# Substitutions in a minibinder against the IclR-ED domain of ArcR

The target was the IclR-ED domain of the probable HTH-type transcriptional regulator ArcR from Halobacterium salinarum.

Target sequence: LYRLGREEIDKLATQTRHTAHLVTESDGRQIVLYESMGEESVTTEYHLRMRETPRKLHTSAAGKSILAFLPEGRRETLISEIEFGTESSTPIGSPDALREQLATVRDQGYAINDEEEIHGIRSIGAPIRGRTEDVAGAVSVTAPKTRLQNAEFAGEVPALVMEAANIIEVRLET

Starting binder sequence: PDLDRMTADEFLRWAARRPHGFRKLMRVYRSGDLENASDEERELYRVYMANKDRHPELRRIIFGIR

Backbone model:
């Protein structure tokens, strides 16, 4: 995953000019495997925190893209472990609200985080799906809202993130 | 880009930009059911068929067939 993913993450960071991440999942938590910083990326405290503590999947675009494509039984187990209504990590207020977002993610093929985790920060994530029902990881792009505005956030950047994730997927299966 | 004359990498990335692009292509390729396919599934299939003979490796990469 790392070797095949690194090249695509470097390309994605160059194409979007923002920070791109390769993420894997372990025991219901997301782990950053690789980071590439594009020309317009800005190092933030958020960026540094992504590497220090594995986080639950529902808190980020990469994590939501993984969660949406996990087998239903495992996805529901992880949802049941979330304490909704506590502050800090997400404005998602209930299990049903999360399930609705994840259904949209499954339909469109990517997840967004629009200032949900940190004010002023946006991200887009897409899953790297395995051959069976497994999810190998995710790809994401993250930027300040001022540097990733609505036209790109809704159009070109999701397409580029999905491209990177799907290319890694088919190359892993060889 | 000319969809009828792509490089293999251009085709792979073009298909990969679409929601579920490779899975949609695989579904219609294996079923052979173009009549009940979506417009996007038919487009993915048509563009694949237009490029496949110049790039025999695409069968292995996308479908796992040697």
């Amino acid at each position: 995953l790392y070797r095949l993913g690194r090249e695509e993450i470097d390309k994605l960071a160059t194409q979007t000019r923002h920070t791109a991440h390769l993420v894997t999942e372990s025991d219901g938590r997301q782990i950053v495997l690789y980071e590439s910083m594009g020309e317009e990326s800005v190092t933030t405290e958020y960026h540094l925190r992504m590497r220090e503590t594995p986080r639950k999947l529902h808190t980020s675009a990469a994590g939501k893209s993984i969660l949406a494509f996990l087998p239903e039984g495992r996805r529901e187990t992880l949802i049941s472990e979330i304490e909704f209504g506590t502050e800090s990590s997400t404005p998602i207020g209930s299990p049903d609200a999360l399930r609705e977002q994840l259904a949209t993610v499954r339909d469109q093929g990517y997840a967004i985080n629009d200032e949900e985790e940190i004010h002023g920060i946006r991200s887009i994530g897409a899953p790297i799906r395995g051959r069976t029902e497994d999810v190998a990881g995710a790809v994401s792009v993250t930027a300040p809202k001022t540097r990733l505005q609505n036209a790109e956030f809704a159009g070109e950047v999701p397409a580029l993130v999905m491209e990177a994730a799907n290319i890694i997927e088919v190359r892993l299966e060889t | 880009p000319d969809l009828d004359r792509m490089t293999a990498d251009e085709f792979l990335r073009w298909a990969a930009r679409r929601p579920h692009g490779f899975r949609k292509l695989m579904r219609v390729y294996r079923s052979g059911d173009l009549e009940n396919a979506s417009d996007e599934e038919r487009e993915l299939y048509r563009v694949y068929m237009a490029n496949k003979d110049r790039h025999p490796e695409l069968r292995r990469i996308i479908f796992g067939i040697r």

All structures and binding changes described here were computed from predicted interfaces rather than measured.

## The binder's periphery and first helix

The first mutant combined Pro1Met, at the binder's N terminus, with Arg59Ala, in helix 4. Neither original residue had a stable contact with the target. With both substitutions made, the binder was predicted to grip the target more tightly than the starting design did. The new residues formed no stable contacts either, so the interface did not explain the gain, and neither could be credited alone. This mutant became the current lead.

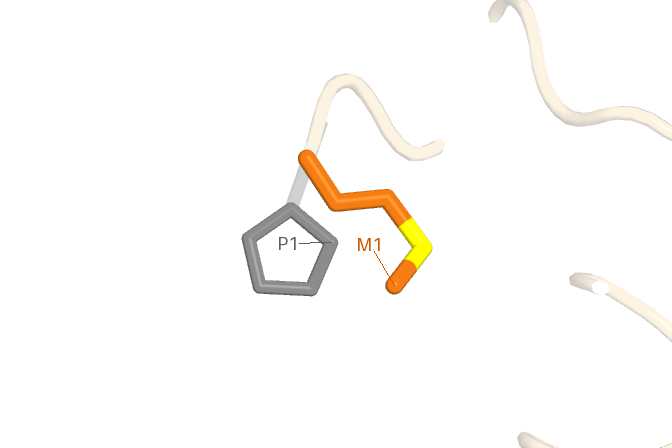
Pro1Met, with no target residue near enough to draw; close-ups show the old side chain in gray, the new one in orange and target residues in blue. In every panel, a dashed line is a polar contact in that particular model; the discussion ignores those that don't recur across predictions.

Ala16Phe enlarged a helix 1 residue that lay against target Glu163 and Ile167 and hydrogen-bonded through its backbone to Asn166. In short, the prediction was little change in binding, and the substitution was not kept. The phenylalanine additionally packed against target Asn166 and Val170, but the binder shifted and its Arg13 lost a salt bridge to target Glu8. The gains and losses may have cancelled.

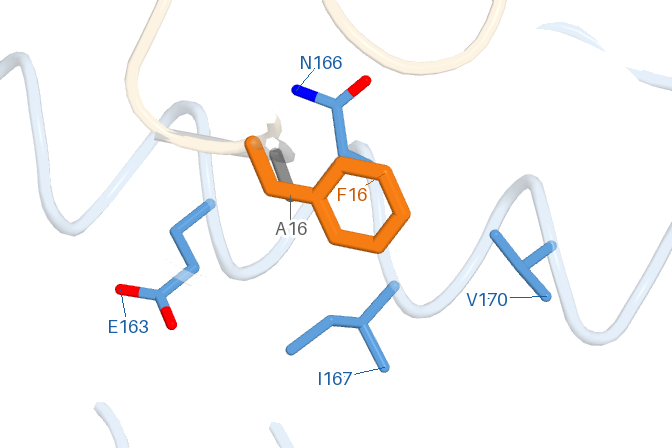
Ala16Phe with target Glu163, Asn166, Ile167 and Val170.

Arg13Tyr replaced a helix 1 arginine that formed salt bridges with target Glu8 and Glu163, rested on Ile167 and lay near the like charges of Lys11 and Arg171. Compared with the current lead, the computed outcome was a large loss of binding. The mutant could not be placed reliably on the target, leaving its contacts unknown. A neutral ring presumably could not replace a charge shared between two glutamates.

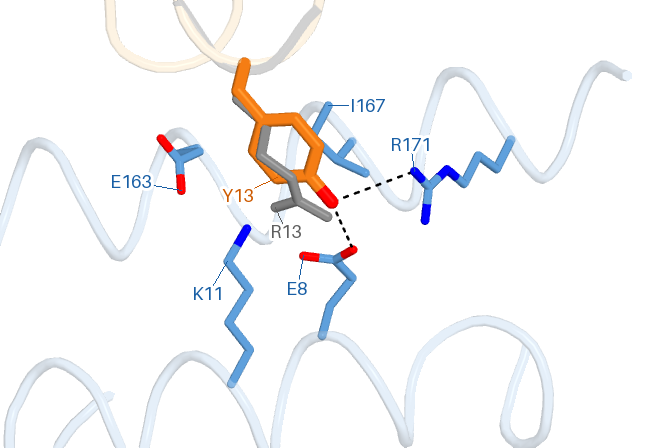
Arg13Tyr with target Glu8, Lys11, Glu163, Ile167 and Arg171.

## Along the target's C-terminal helix

Met26Arg altered a position in binder helix 2 that had no persistent target contact. With this substitution, binding was predicted to be better. The arginine formed a salt bridge with target Glu173, suggesting that a long, positive side chain could reach a carboxylate the binder had left unpaired. Met26Arg was carried forward in the current lead.

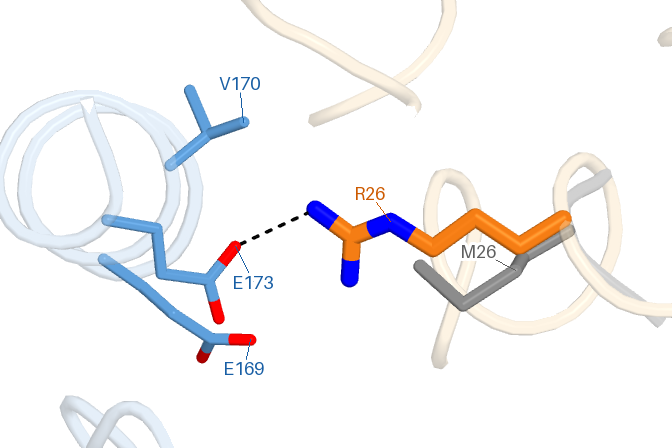
Met26Arg with target Glu169, Val170 and Glu173.

Leu12Ile and Arg17Lys were made together in binder helix 1. Leu12 had only grazed target Ile167, whereas Arg17 formed salt bridges with target Glu156 and Glu163 and leaned on Ala159. Introduced into the current lead, the pair produced a large loss in modelled binding. Ile12 packed against target Ile167, but Lys17 merely touched Glu163 and made neither salt bridge. Binder His20 and Ile61 also lost their packing against target Phe69 and Val170, respectively. Weaker charge pairing probably contributed, although this mutant could not separate the two substitutions.

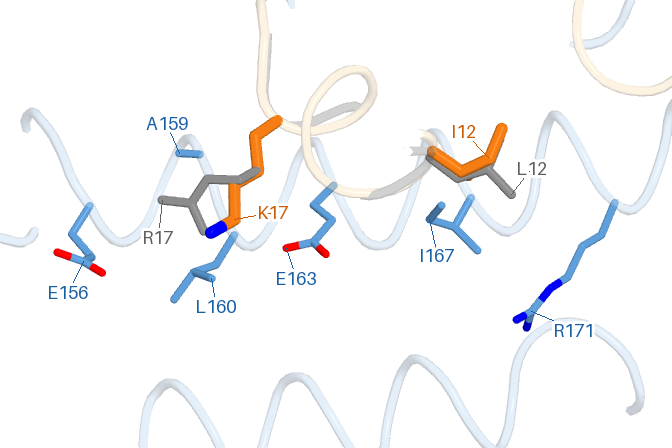
Leu12Ile and Arg17Lys with target Glu156, Ala159, Leu160, Glu163, Ile167 and Arg171.

Arg60Glu reversed the charge of a binder helix 4 residue that brushed target Thr174. The predicted outcome for engagement of the target was essentially no change, so Arg60 stayed. The glutamate met Thr174 just as lightly, and charge probably mattered little at so marginal a contact.

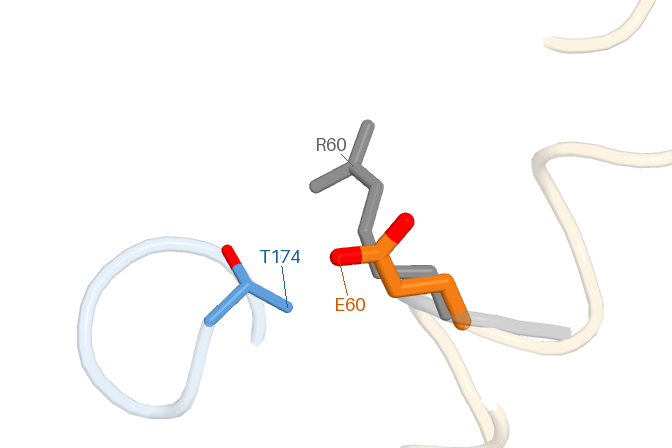
Arg60Glu with target Thr174.

Phe22Tyr added a hydroxyl to the ring in binder helix 2 that rested on target Asn166 and Val170. The resulting binder was expected to hold the target about as tightly as the current lead, and was not adopted. Tyrosine kept both contacts, suggesting that the shared ring did the work. Elsewhere, binder Arg26 gained a salt bridge to target Glu169, while binder Arg17 lost its packing against target Ala159.

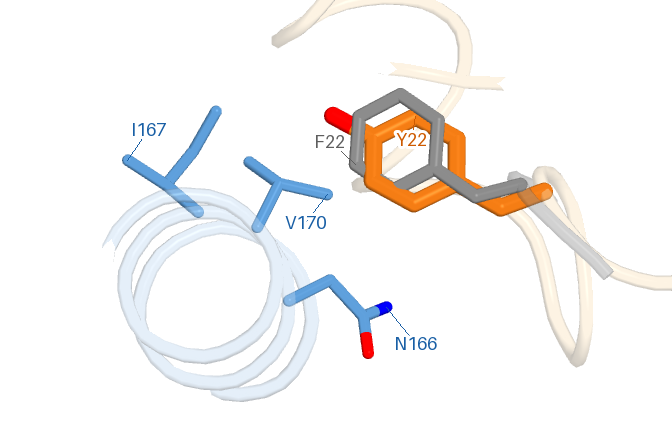
Phe22Tyr with target Asn166, Ile167 and Val170.

Glu40Ala, in binder helix 3, was paired with Arg60Lys. Glu40 had no regular target partner, and Arg60 only skimmed target Thr174. In brief, predicted binding was unchanged, and neither substitution was retained. Ala40 also lacked a partner and Lys60 remained marginal, consistent with both positions being peripheral. Binder Arg13 was no longer close to the like charge of target Arg171, without evident benefit.

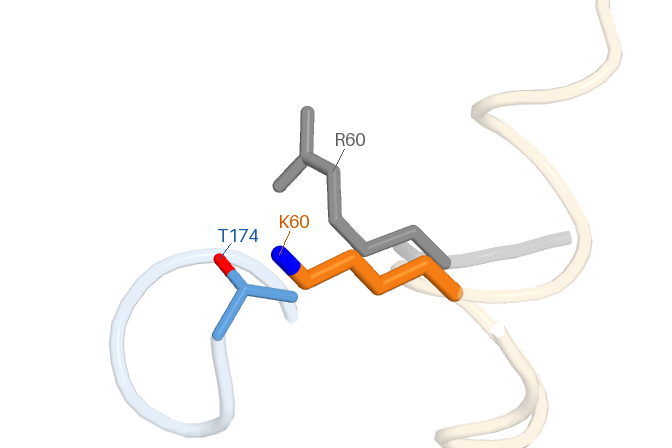
Arg60Lys with target Thr174.

## The binder's first loop and flanking helices

His20Asp changed a residue in the loop after binder helix 1 that lay against target Phe69 and hydrogen-bonded to the backbone of Arg106 and Asp107. Relative to the current lead, the modelled result was a loss of binding. Aspartate traded those contacts for a salt bridge with target Arg129, and binder Arg17 came away from target Ala159. The new charge pair apparently did not make up for a ring that could both pack and donate hydrogen bonds.

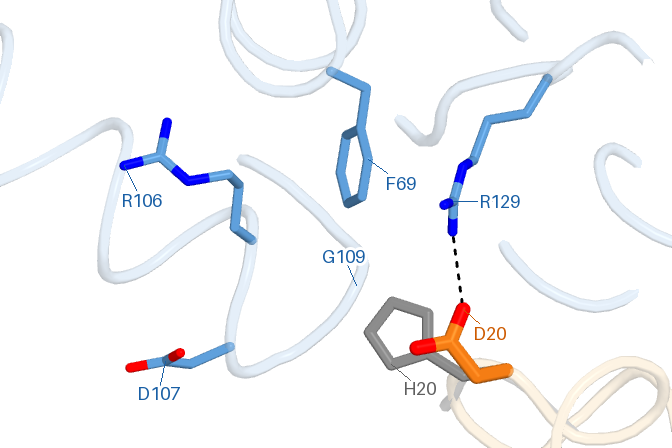
His20Asp with target Phe69, Arg106, Asp107, Gly109 and Arg129.

Arg13Trp was combined with His20Asp, replacing both the arginine that bridged target Glu8 and Glu163 and the histidine beside target Phe69. With these substitutions, binding was expected to be far poorer. No dependable bound arrangement emerged. The loss exceeded that of His20Asp alone, suggesting that tryptophan, like tyrosine, was ill suited to the glutamates facing binder position 13.

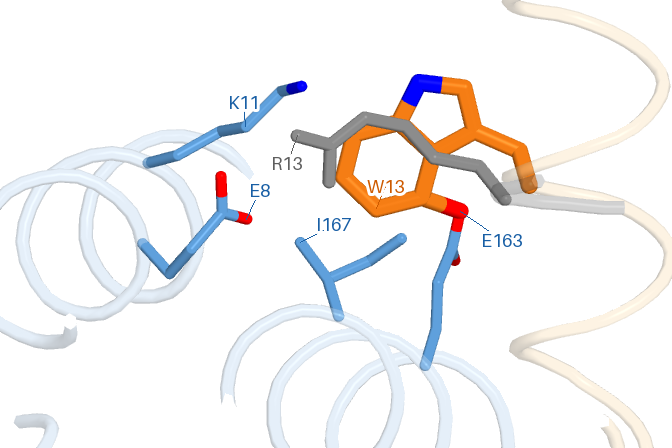
Arg13Trp with target Glu8, Lys11, Glu163 and Ile167.

Arg17Lys was next made alone, at the helix 1 residue that paired with target Glu156 and Glu163 and contacted Ala159. Placed in the current lead, it produced a loss in predicted binding. Lysine kept only the packing against Glu163. Positive charge alone thus seemed insufficient, perhaps because lysine lacks the reach and broad hydrogen-bonding group of arginine. The steeper loss of the earlier double mutant implied that Leu12Ile had added a cost in that combination.

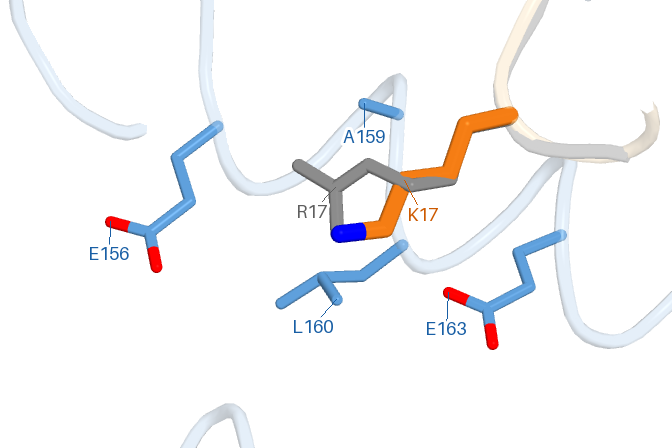
Arg17Lys with target Glu156, Ala159, Leu160 and Glu163.

Arg13Tyr and Arg26His together replaced the helix 1 partner of target Glu8 and Glu163 and the helix 2 partner of target Glu173. The computed outcome for target engagement was a large loss. The binder's placement was too uncertain to assign contacts. Because Arg13Tyr had already been very damaging alone, the effect of Arg26His could not be judged.

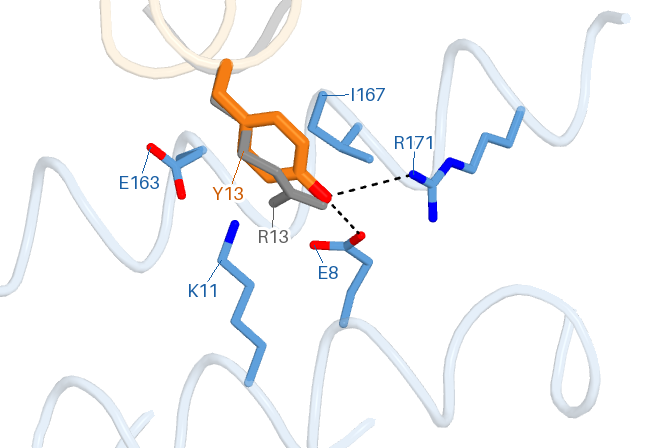
Arg13Tyr with target Glu8, Lys11, Glu163, Ile167 and Arg171.

## Outlying positions and binder helix 1

His55Asn altered a binder loop residue with no lasting target contact. Once it was made, the binder was predicted to grip about as tightly as the current lead, which was left unchanged. Asparagine likewise found no partner, which probably explained the tolerance. Binder Arg13 again lost its proximity to target Arg171.

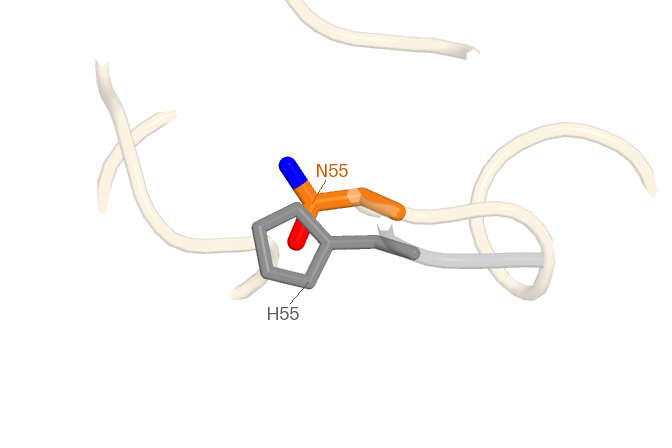
His55Asn, with no target residue near enough to draw.

Ala15Val enlarged a binder helix 1 residue that made no consistent contact with the target. The prediction, in short, was better binding. Valine made no such contact either, and binder Arg17 lost its salt bridge to target Glu156 and its packing against Glu163, though the Glu163 salt bridge remained. The contacts did not account for the gain; altered packing within the binder was one possibility. Ala15Val joined the current lead.

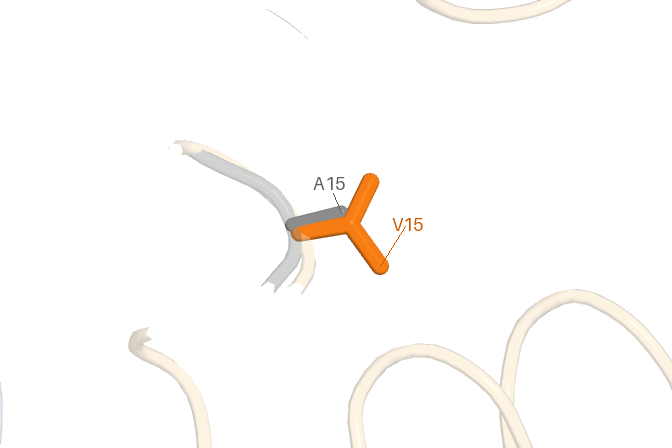
Ala15Val, with no target residue near enough to draw.

Arg17Lys was then combined with Arg60Glu. In the current lead, Arg17 touched target Ala159 and paired with Glu163, while Arg60 grazed target Thr174. Against that lead, the predicted binding outcome was a loss. Lys17 kept the salt bridge but not the Ala159 contact, and Glu60 had no stable partner. Binder Arg26 lost its salt bridge to target Glu173, and binder Arg13 and Arg23 lost packing against target Lys11 and Arg129, respectively. The earlier single mutants pointed to Arg17Lys as the likelier cause.

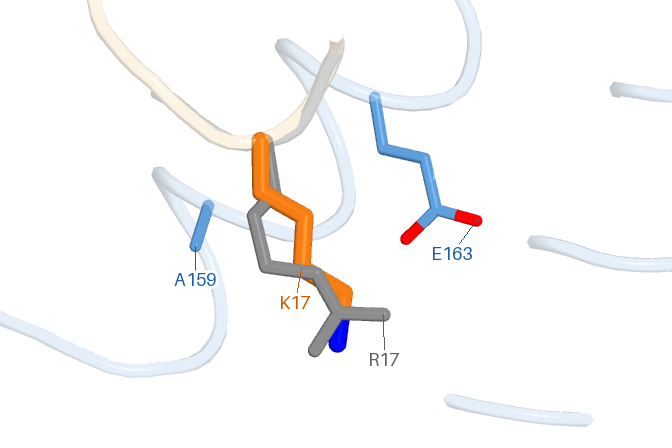
Arg17Lys with target Ala159 and Glu163.

## The interface as a whole

The best design carried Pro1Met, Ala15Val, Met26Arg and Arg59Ala. It was predicted to bind far better than the starting design, with moderate confidence in the modelled interface.

Final binder sequence: MDLDRMTADEFLRWVARRPHGFRKLRRVYRSGDLENASDEERELYRVYMANKDRHPELARIIFGIR

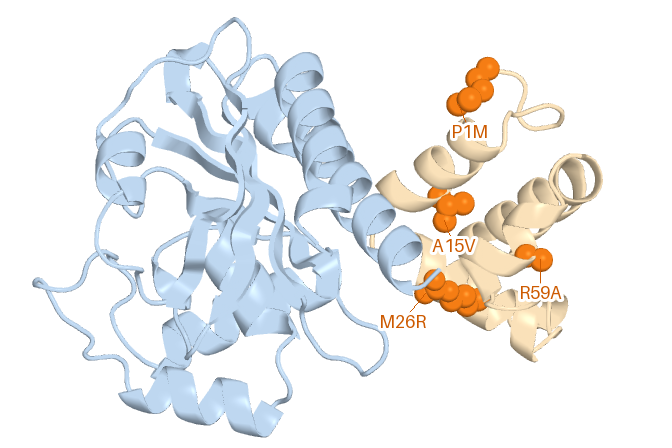
The final complex, with the target in pale blue, the binder in pale orange and side chains that differ from the start as orange spheres.

The predictions favored a binder that presented arginines to the target's glutamates: Arg13 to Glu8 and Glu163, Arg17 to Glu163, and Arg26 to Glu173. They also favored histidine over aspartate at binder position 20, against target Phe69 and the backbone of Arg106 and Asp107. Binder Ala16, Phe22 and Ile61 covered the target helix around Asn166, Ile167 and Val170. Alanine sufficed at position 16, either phenylalanine or tyrosine served at 22, and position 61 was not varied. Away from the contacts, Val15 and the pairing of Met1 with Ala59 were favored for unexplained reasons, while the substitutions at 40, 55 and 60 offered nothing. The predictions argued against aromatic residues at 13, aspartate at 20 and lysine at 17, especially alongside isoleucine at 12.